# Mutations at the interface between an antibody Fv and an ABM domain

The target, an ABM domain-containing protein from Chloroflexota: MYSRVISVYAKPGRLEDVKQLIEKSIMPAARRYAGFHYWCQMSSPETNKMMSITLWGNESDMNAFGNKELAQIMTQLQLLIEVDTLAMETFHVDLAADAIPAMIVDQISDAILVSA

The starting Fv: VH: EVQLQESGPSLVKPSQTLSLTCSVTGDSLPGKEVSWIRKFPGNKLEYMGYIDPDGSTAYHPSLKSRISITRDTSKNQHYLQLSSVTTEDTATYYCANRNLVYWGEGTLVTVSA VL: DIVLTQSPATLSVTPGDSVSLSCRASQSIEGGIHWYQQKSHESPRLLIKYAIFRRSGIPSRFSGSGSGTDFTLSINSVETEDFGMYFCQQDYDGSYTFGGGTKLEIK

The site combines a helical surface, including target Asn63, Leu70, Met74 and Gln78, with strand residues Arg4, Ala87 and Met88 and the nearby Val83, Asp84 and Leu86. VL makes most of the starting contacts, chiefly in and around CDR-L2, while CDR-H3 of VH meets target Asp84. Binder residues are labelled VH or VL and numbered sequentially along each chain, without an antibody numbering scheme.

All structures and binding effects here are computed, and none is measured. Each mutant is built on the best design so far, the incumbent, and compared with it.

(1) VH Val101→Thr / VL Lys49→Gln. The valine rests against target Asp84, while the lysine lies against target Val83 and hydrogen-bonds to the Leu86 backbone. One would expect this mutant to bind far more weakly than the starting design. No reliable bound arrangement emerges. The shorter, neutral glutamine may fail to replace lysine, but its effect cannot be separated from that of the threonine.

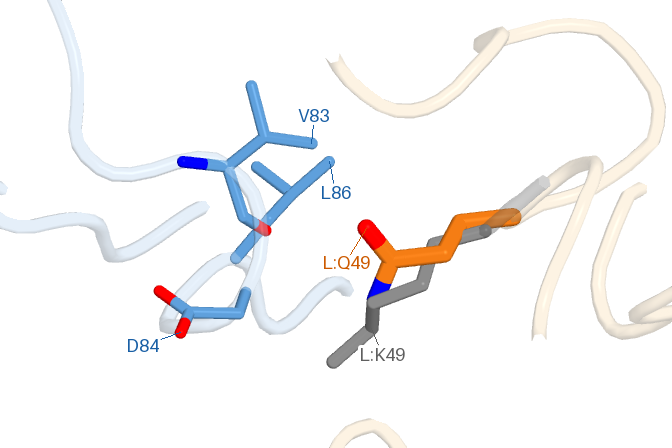
VL Lys49→Gln near target Val83, Asp84 and Leu86, with the old side chain gray, the new one orange and target residues blue. Dashes in these pictures mark polar contacts in a single prediction; the text goes by what most predictions agree on, which may be fewer bonds.

(2) VL Arg54→Thr / Arg55→Ala. VL Arg54 hydrogen-bonds to target Gln78 through its main chain, and VL Arg55 lies against target Asp84 in a salt bridge. The predicted result is a large setback. The complex cannot be modelled with confidence. Since alanine cannot pair with a carboxylate, loss of the salt bridge is a plausible cause, although neither mutation is tested alone.

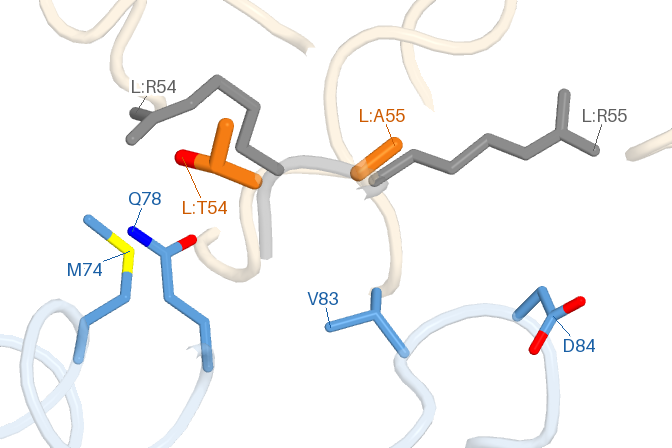
VL Arg54→Thr / Arg55→Ala with target Met74, Gln78, Val83 and Asp84.

(3) VL Lys49→Ile. This framework lysine touches target Val83 and donates a hydrogen bond to the Leu86 backbone. The calculation suggests much poorer binding, with no dependable placement of the Fv. Isoleucine is greasy like the stem of lysine but has no donor at its tip. The position probably needs both reach and a polar end.

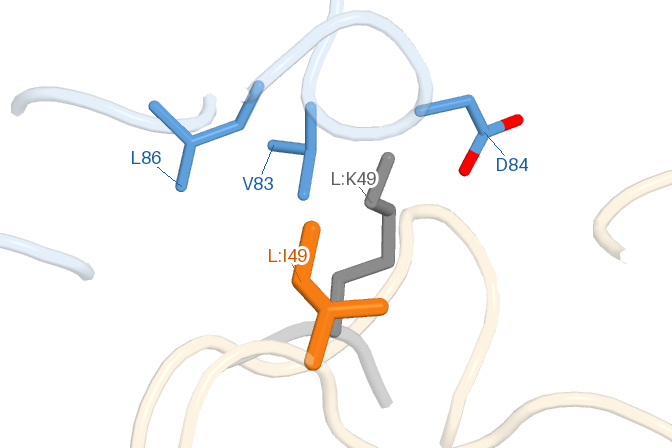
VL Lys49→Ile with target Val83, Asp84 and Leu86.

(4) VL Glu30→Phe / Tyr50→Trp. The glutamate forms a salt bridge with target Arg4, hydrogen-bonds to Thr90 and touches Asn63, close to the like-charged Glu59. The tyrosine covers target Leu86, Ala87 and Met88 and hydrogen-bonds to the Met88 backbone. The mutant is expected to bind much less tightly, and its position on the target is uncertain. Phenylalanine offers the polar patch no partner, and tryptophan may be too large for the strand.

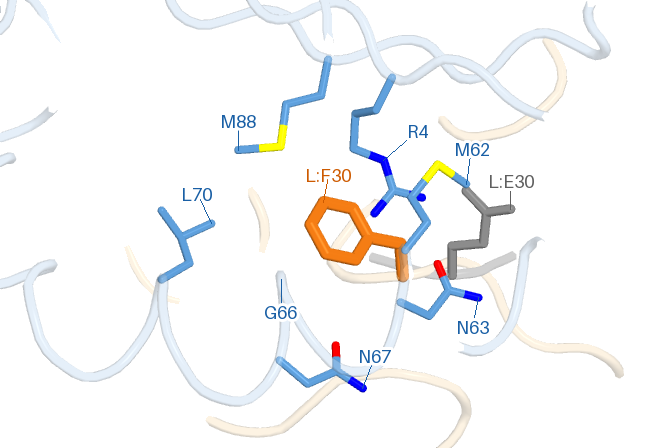
VL Glu30→Phe with target Arg4, Asn63, Gly66, Asn67 and their neighbours.

(5) VL Glu30→Asp / Tyr50→Leu. The same pair changes, the glutamate that meets target Arg4 and the tyrosine that covers the strand at Met88. In sum, the predicted change is neutral, and the incumbent stays. Aspartate keeps the salt bridge and hydrogen-bonds to target Asn63 and Thr90. Leucine still touches target Leu86 and Met88 but gives up Ala87 and the hydrogen bond, and VL Phe53 also loses Met88. A polar partner for target Arg4 together with nonpolar cover for the strand appears sufficient here.

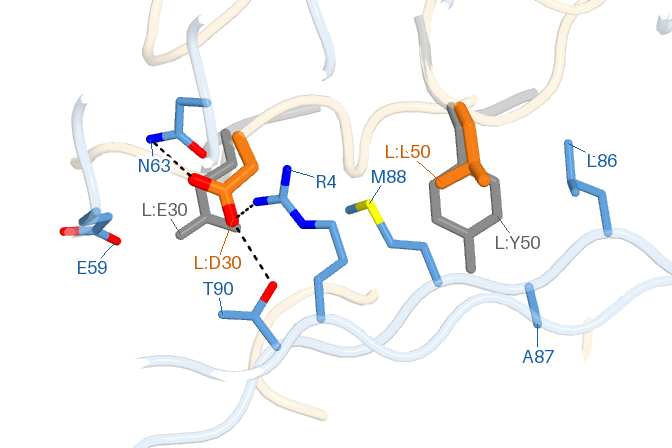
VL Glu30→Asp / Tyr50→Leu with target Arg4, Glu59, Asn63, Leu86, Met88 and Thr90.

(6) VL Glu30→Ala / Tyr50→His. The side chains that pair with target Arg4 and cover Leu86 to Met88 both become smaller. Modelling points to far poorer binding and yields no trustworthy complex. Alanine cannot make the polar contacts, and histidine is less hydrophobic than tyrosine or leucine, so either could be responsible.

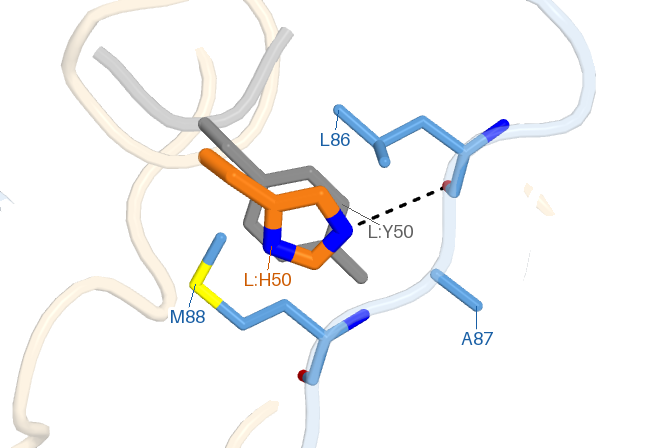
VL Tyr50→His with target Leu86, Ala87 and Met88.

(7) VL Tyr50→Asn. The tyrosine gives the target strand both a ring to lean on and a hydrogen bond at Met88. One would expect much weaker binding from this mutant, for which no convincing pose is found. Asparagine can hydrogen-bond but is short and polar. Set beside the tolerated leucine mutant, this suggests that nonpolar coverage matters more than hydrogen-bonding ability.

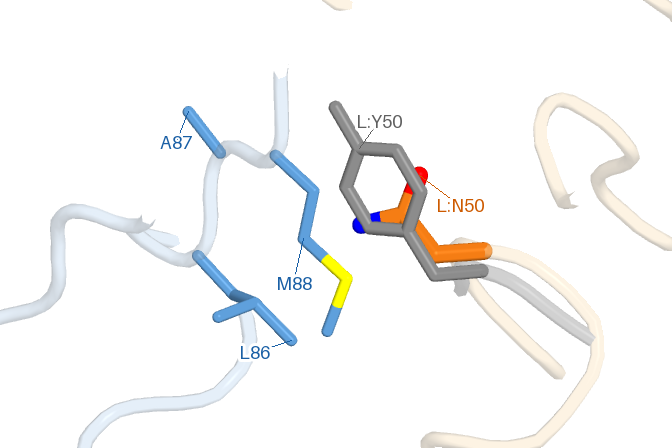
VL Tyr50→Asn laid onto the incumbent's pose, with target Leu86, Ala87 and Met88.

(8) VL Arg54→Leu. The arginine's only contact is its main-chain hydrogen bond to target Gln78. The predicted outcome is an improvement, and the mutant becomes the incumbent. Leucine preserves the bond, and neighbouring VL Phe53 gains contact with target Val83. The new side chain has no target contact of its own, so it may act indirectly, by settling the loop.

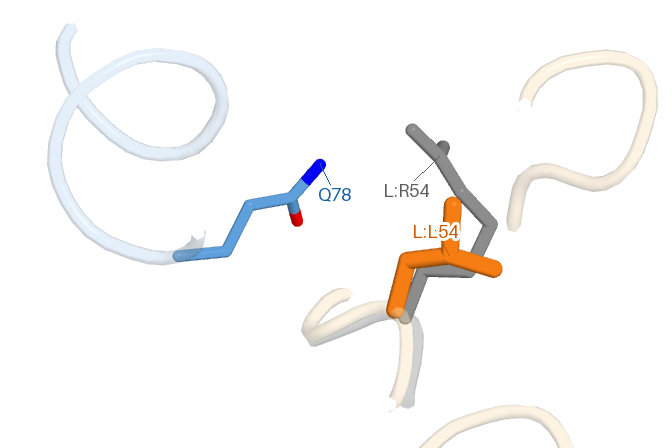
VL Arg54→Leu with target Gln78.

(9) VL Gly31→Ile. This CDR-L1 glycine has no lasting contact with the target. The calculation suggests poorer binding, so the incumbent stays. Isoleucine reaches target Met88, but VL Phe53 loses Ile81 and Val83. The added bulk may shift the phenylalanine on its hydrophobic patch, costing more than the new contact returns.

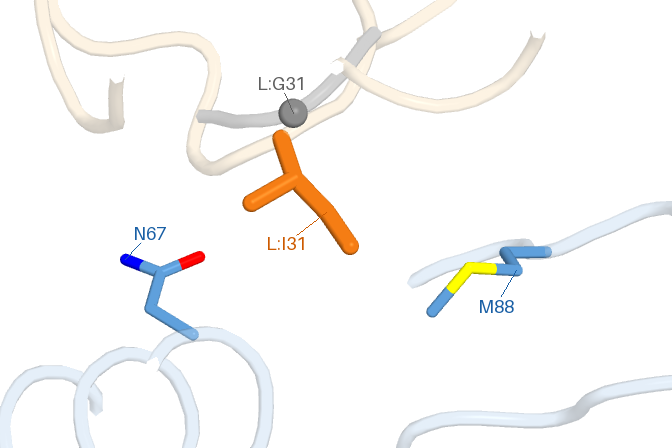
VL Gly31→Ile with target Asn67 and Met88.

(10) VL Ile52→Asp. In the incumbent, the isoleucine sits against Ala71 and Met74 of the target helix. Binding is expected to be far weaker, and the Fv finds no well-defined position. A carboxylate on this nonpolar surface would probably shed water without gaining a compensating partner.

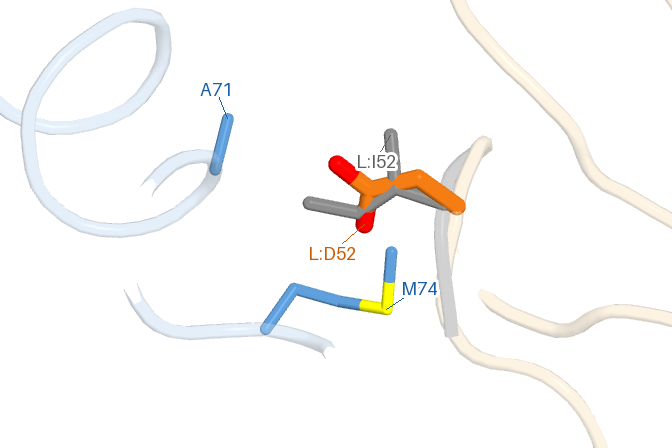
VL Ile52→Asp laid onto the incumbent's pose, with target Ala71 and Met74.

(11) VH Ala58→Asn / VL Ile52→Tyr. The CDR-H2 alanine has no steady target contact, while the isoleucine touches target Ala71 and Met74. The predicted result is a gain, and both mutations pass into the new incumbent. Tyrosine meets the same two residues, the asparagine makes no steady contact, and VL Ser67 loses its hydrogen bond to target Asn67. A broad ring may cover the helix better, but the contacts do not show why the pair helps or how the credit divides.

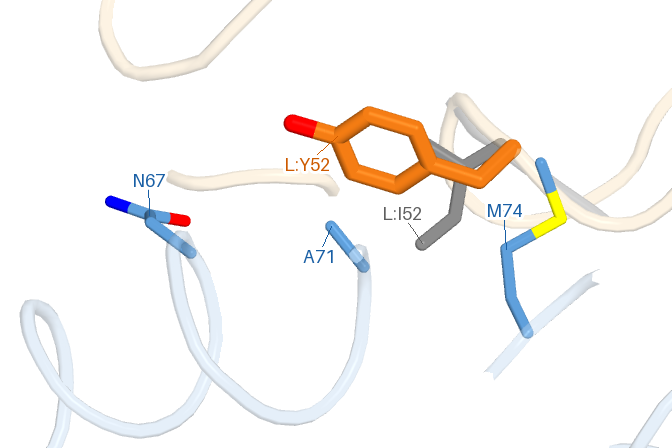
VL Ile52→Tyr with target Asn67, Ala71 and Met74.

(12) VL Phe53→Leu. The phenylalanine now spans target Leu70, Met74, Leu77, Gln78, Ile81, Val83, Leu86 and Met88. Modelling indicates much poorer binding, and the incumbent stays. Leucine retains only target Met74, Gln78, Val83 and Leu86, although VL Lys49 gains contact with Leu86. The smaller side chain probably leaves this broad patch underfilled.

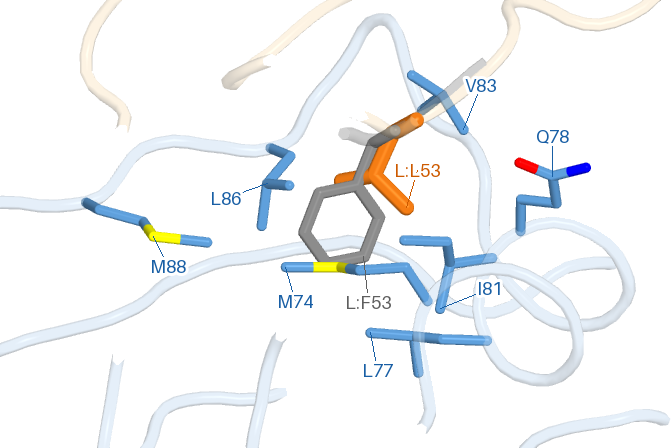
VL Phe53→Leu with target Met74, Leu77, Gln78, Ile81, Val83, Leu86 and Met88.

(13) VL Gly31→Ile / Phe53→Leu. The glycine has no steady contact, whereas the phenylalanine bridges the target's helix and strand. One would expect this mutant to bind more tightly, and it becomes the incumbent. Leucine touches target Met74, Gln78 and Val83, while isoleucine now lies on Leu70, Ala71 and Met74. VH Arg98 gains a salt bridge to target Glu89, VL Glu30 reaches Gly66, and VL Ser67 hydrogen-bonds to the Asn67 backbone.

Each mutation was unfavourable alone, although the isoleucine was tried on an earlier incumbent. The smaller leucine plausibly lets the interface readjust so that isoleucine covers helical surface that leucine cannot reach.

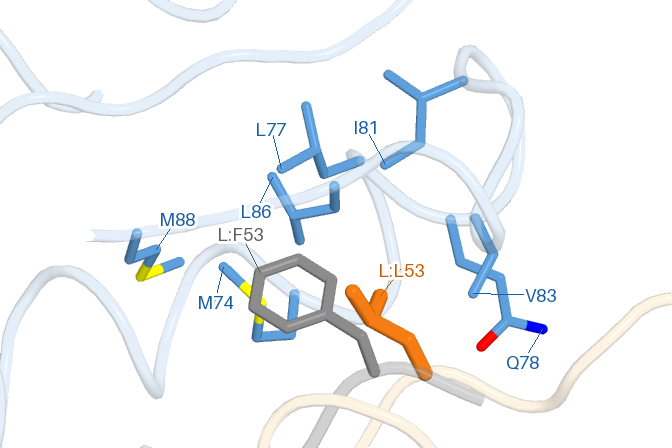
VL Phe53→Leu with target Met74, Leu77, Gln78, Ile81, Val83, Leu86 and Met88.

(14) VL Tyr52→Trp / Leu54→Tyr. The tyrosine rests on target Ala71 and Met74, and the leucine's main chain bonds to Gln78. The prediction is a large setback. Tryptophan adds target Thr75 and the main-chain bond survives, but VL Ile31 loses Leu70 and Met74, and VL Ser67 loses its bond to the Asn67 backbone. The added bulk, from either mutation, may lever neighbouring residues off the helix.

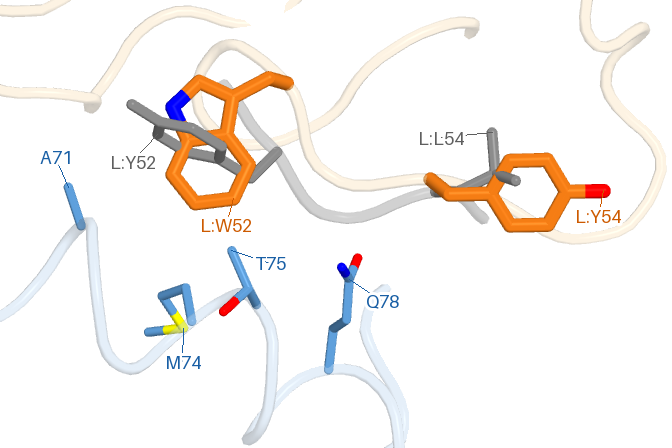
VL Tyr52→Trp / Leu54→Tyr with target Ala71, Met74, Thr75 and Gln78.

(15) VL Glu30→Gln. The glutamate pairs with target Arg4 and touches Asn63 and Gly66. The calculation suggests essentially unchanged binding, so glutamate is retained. Glutamine keeps the packing and hydrogen-bonds to target Arg4 and Asn63, while VL Tyr92 gains a bond to Glu59. Neutral hydrogen bonds can apparently stand in for the salt bridge, perhaps because target Glu59 makes a negative charge less welcome.

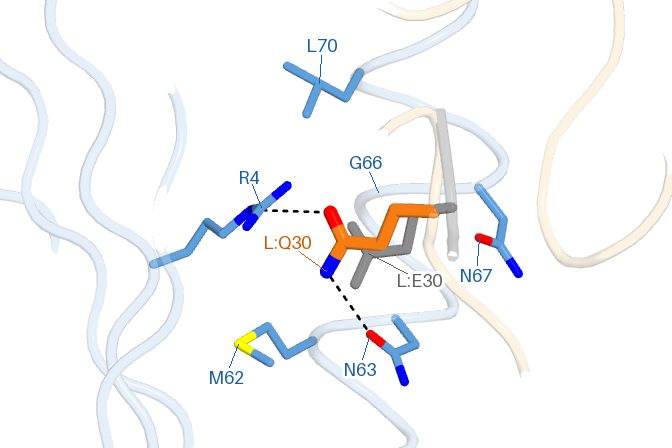
VL Glu30→Gln with target Arg4, Asn63, Gly66 and their neighbours.

(16) VH Tyr102→Leu. The tyrosine, hydrogen-bonded to target Asp84 at the start, now only grazes it. The mutant is expected to bind about as tightly as the incumbent, which stays. Leucine makes no persistent target contact, and there was probably little left to lose.

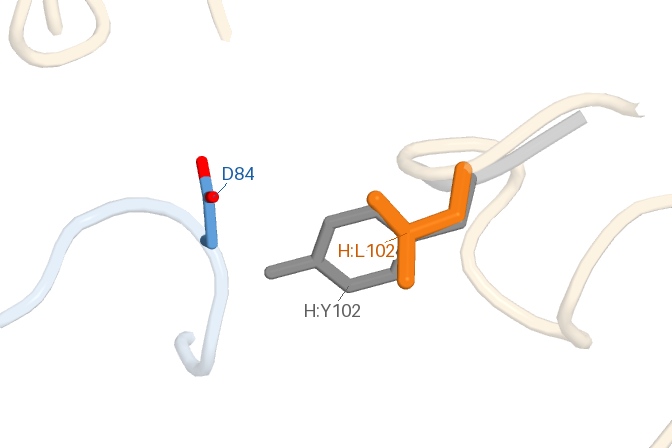
VH Tyr102→Leu with target Asp84.

(17) VL Tyr52→Thr / Tyr92→Ala. The first tyrosine covers target Ala71 and Met74, and the second, in CDR-L3, hydrogen-bonds to target Asn63. The predicted outcome is a setback. Threonine only brushes target Met74 and Gln78, and alanine scarcely reaches Thr90. Both short side chains give up contacts, and either loss could account for the result.

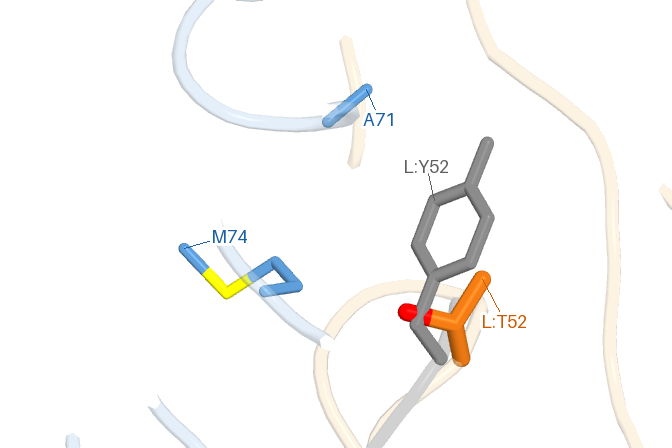
VL Tyr52→Thr with target Ala71 and Met74.

(18) VL Tyr50→Phe / Tyr92→Pro. These tyrosines hydrogen-bond to the target Met88 backbone and to Asn63, respectively, and the first also covers the strand. Modelling suggests poorer binding, and the incumbent stays. Phenylalanine keeps target Leu86, Ala87 and Met88 but lacks the hydrogen bond, proline has no steady contact, and VL Glu30 picks up Asn67. Because the earlier leucine mutant tolerated loss of the Met88 bond, suspicion leans toward VL position 92, although no mutant isolates it.

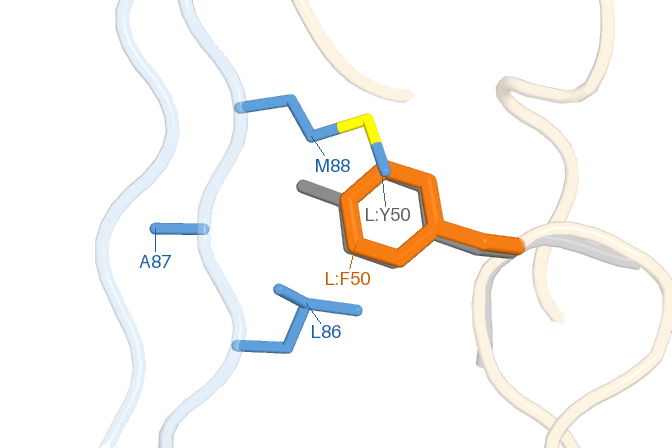
VL Tyr50→Phe with target Leu86, Ala87 and Met88.

The best design is mutant 13, which carries VH Ala58→Asn and VL Gly31→Ile / Ile52→Tyr / Phe53→Leu / Arg54→Leu. It is predicted to bind far better than the starting Fv, with a confidently modelled interface.

Its sequence: VH: EVQLQESGPSLVKPSQTLSLTCSVTGDSLPGKEVSWIRKFPGNKLEYMGYIDPDGSTNYHPSLKSRISITRDTSKNQHYLQLSSVTTEDTATYYCANRNLVYWGEGTLVTVSA VL: DIVLTQSPATLSVTPGDSVSLSCRASQSIEIGIHWYQQKSHESPRLLIKYAYLLRSGIPSRFSGSGSGTDFTLSINSVETEDFGMYFCQQDYDGSYTFGGGTKLEIK

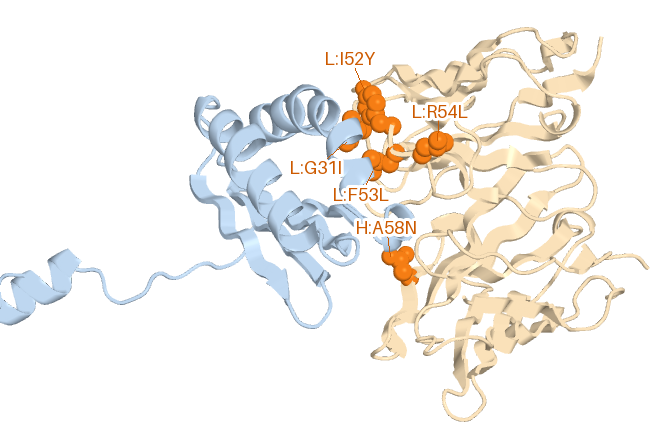
The whole final complex, with the target pale blue, the binder pale orange and side chains that differ from the start as orange spheres.

For this target, the predictions favor a well-fitted hydrophobic centre. VL Ile31, Tyr52 and Leu53 share the surface formed by target Leu70, Ala71, Met74 and Val83, and the sizes at VL 31 and 53 are best chosen together. VL 50 needs nonpolar cover for target Leu86 and Met88, preferably with tyrosine. VL 54 binds target Gln78 through its main chain and fares better as leucine than as arginine.

Around that centre, the predictions favor polar partners: VL Lys49 for the target backbone at Asp84 and Leu86, and glutamate or glutamine at VL 30 for target Arg4. The best design also pairs VL Arg55 with target Asp84, VH Arg98 with Glu89 and VL Tyr92 with Asn63, although none of these is tested alone. The predictions disfavor isoleucine at VL 49, asparagine at VL 50, aspartate at VL 52, and added bulk that gains one contact while displacing its neighbours.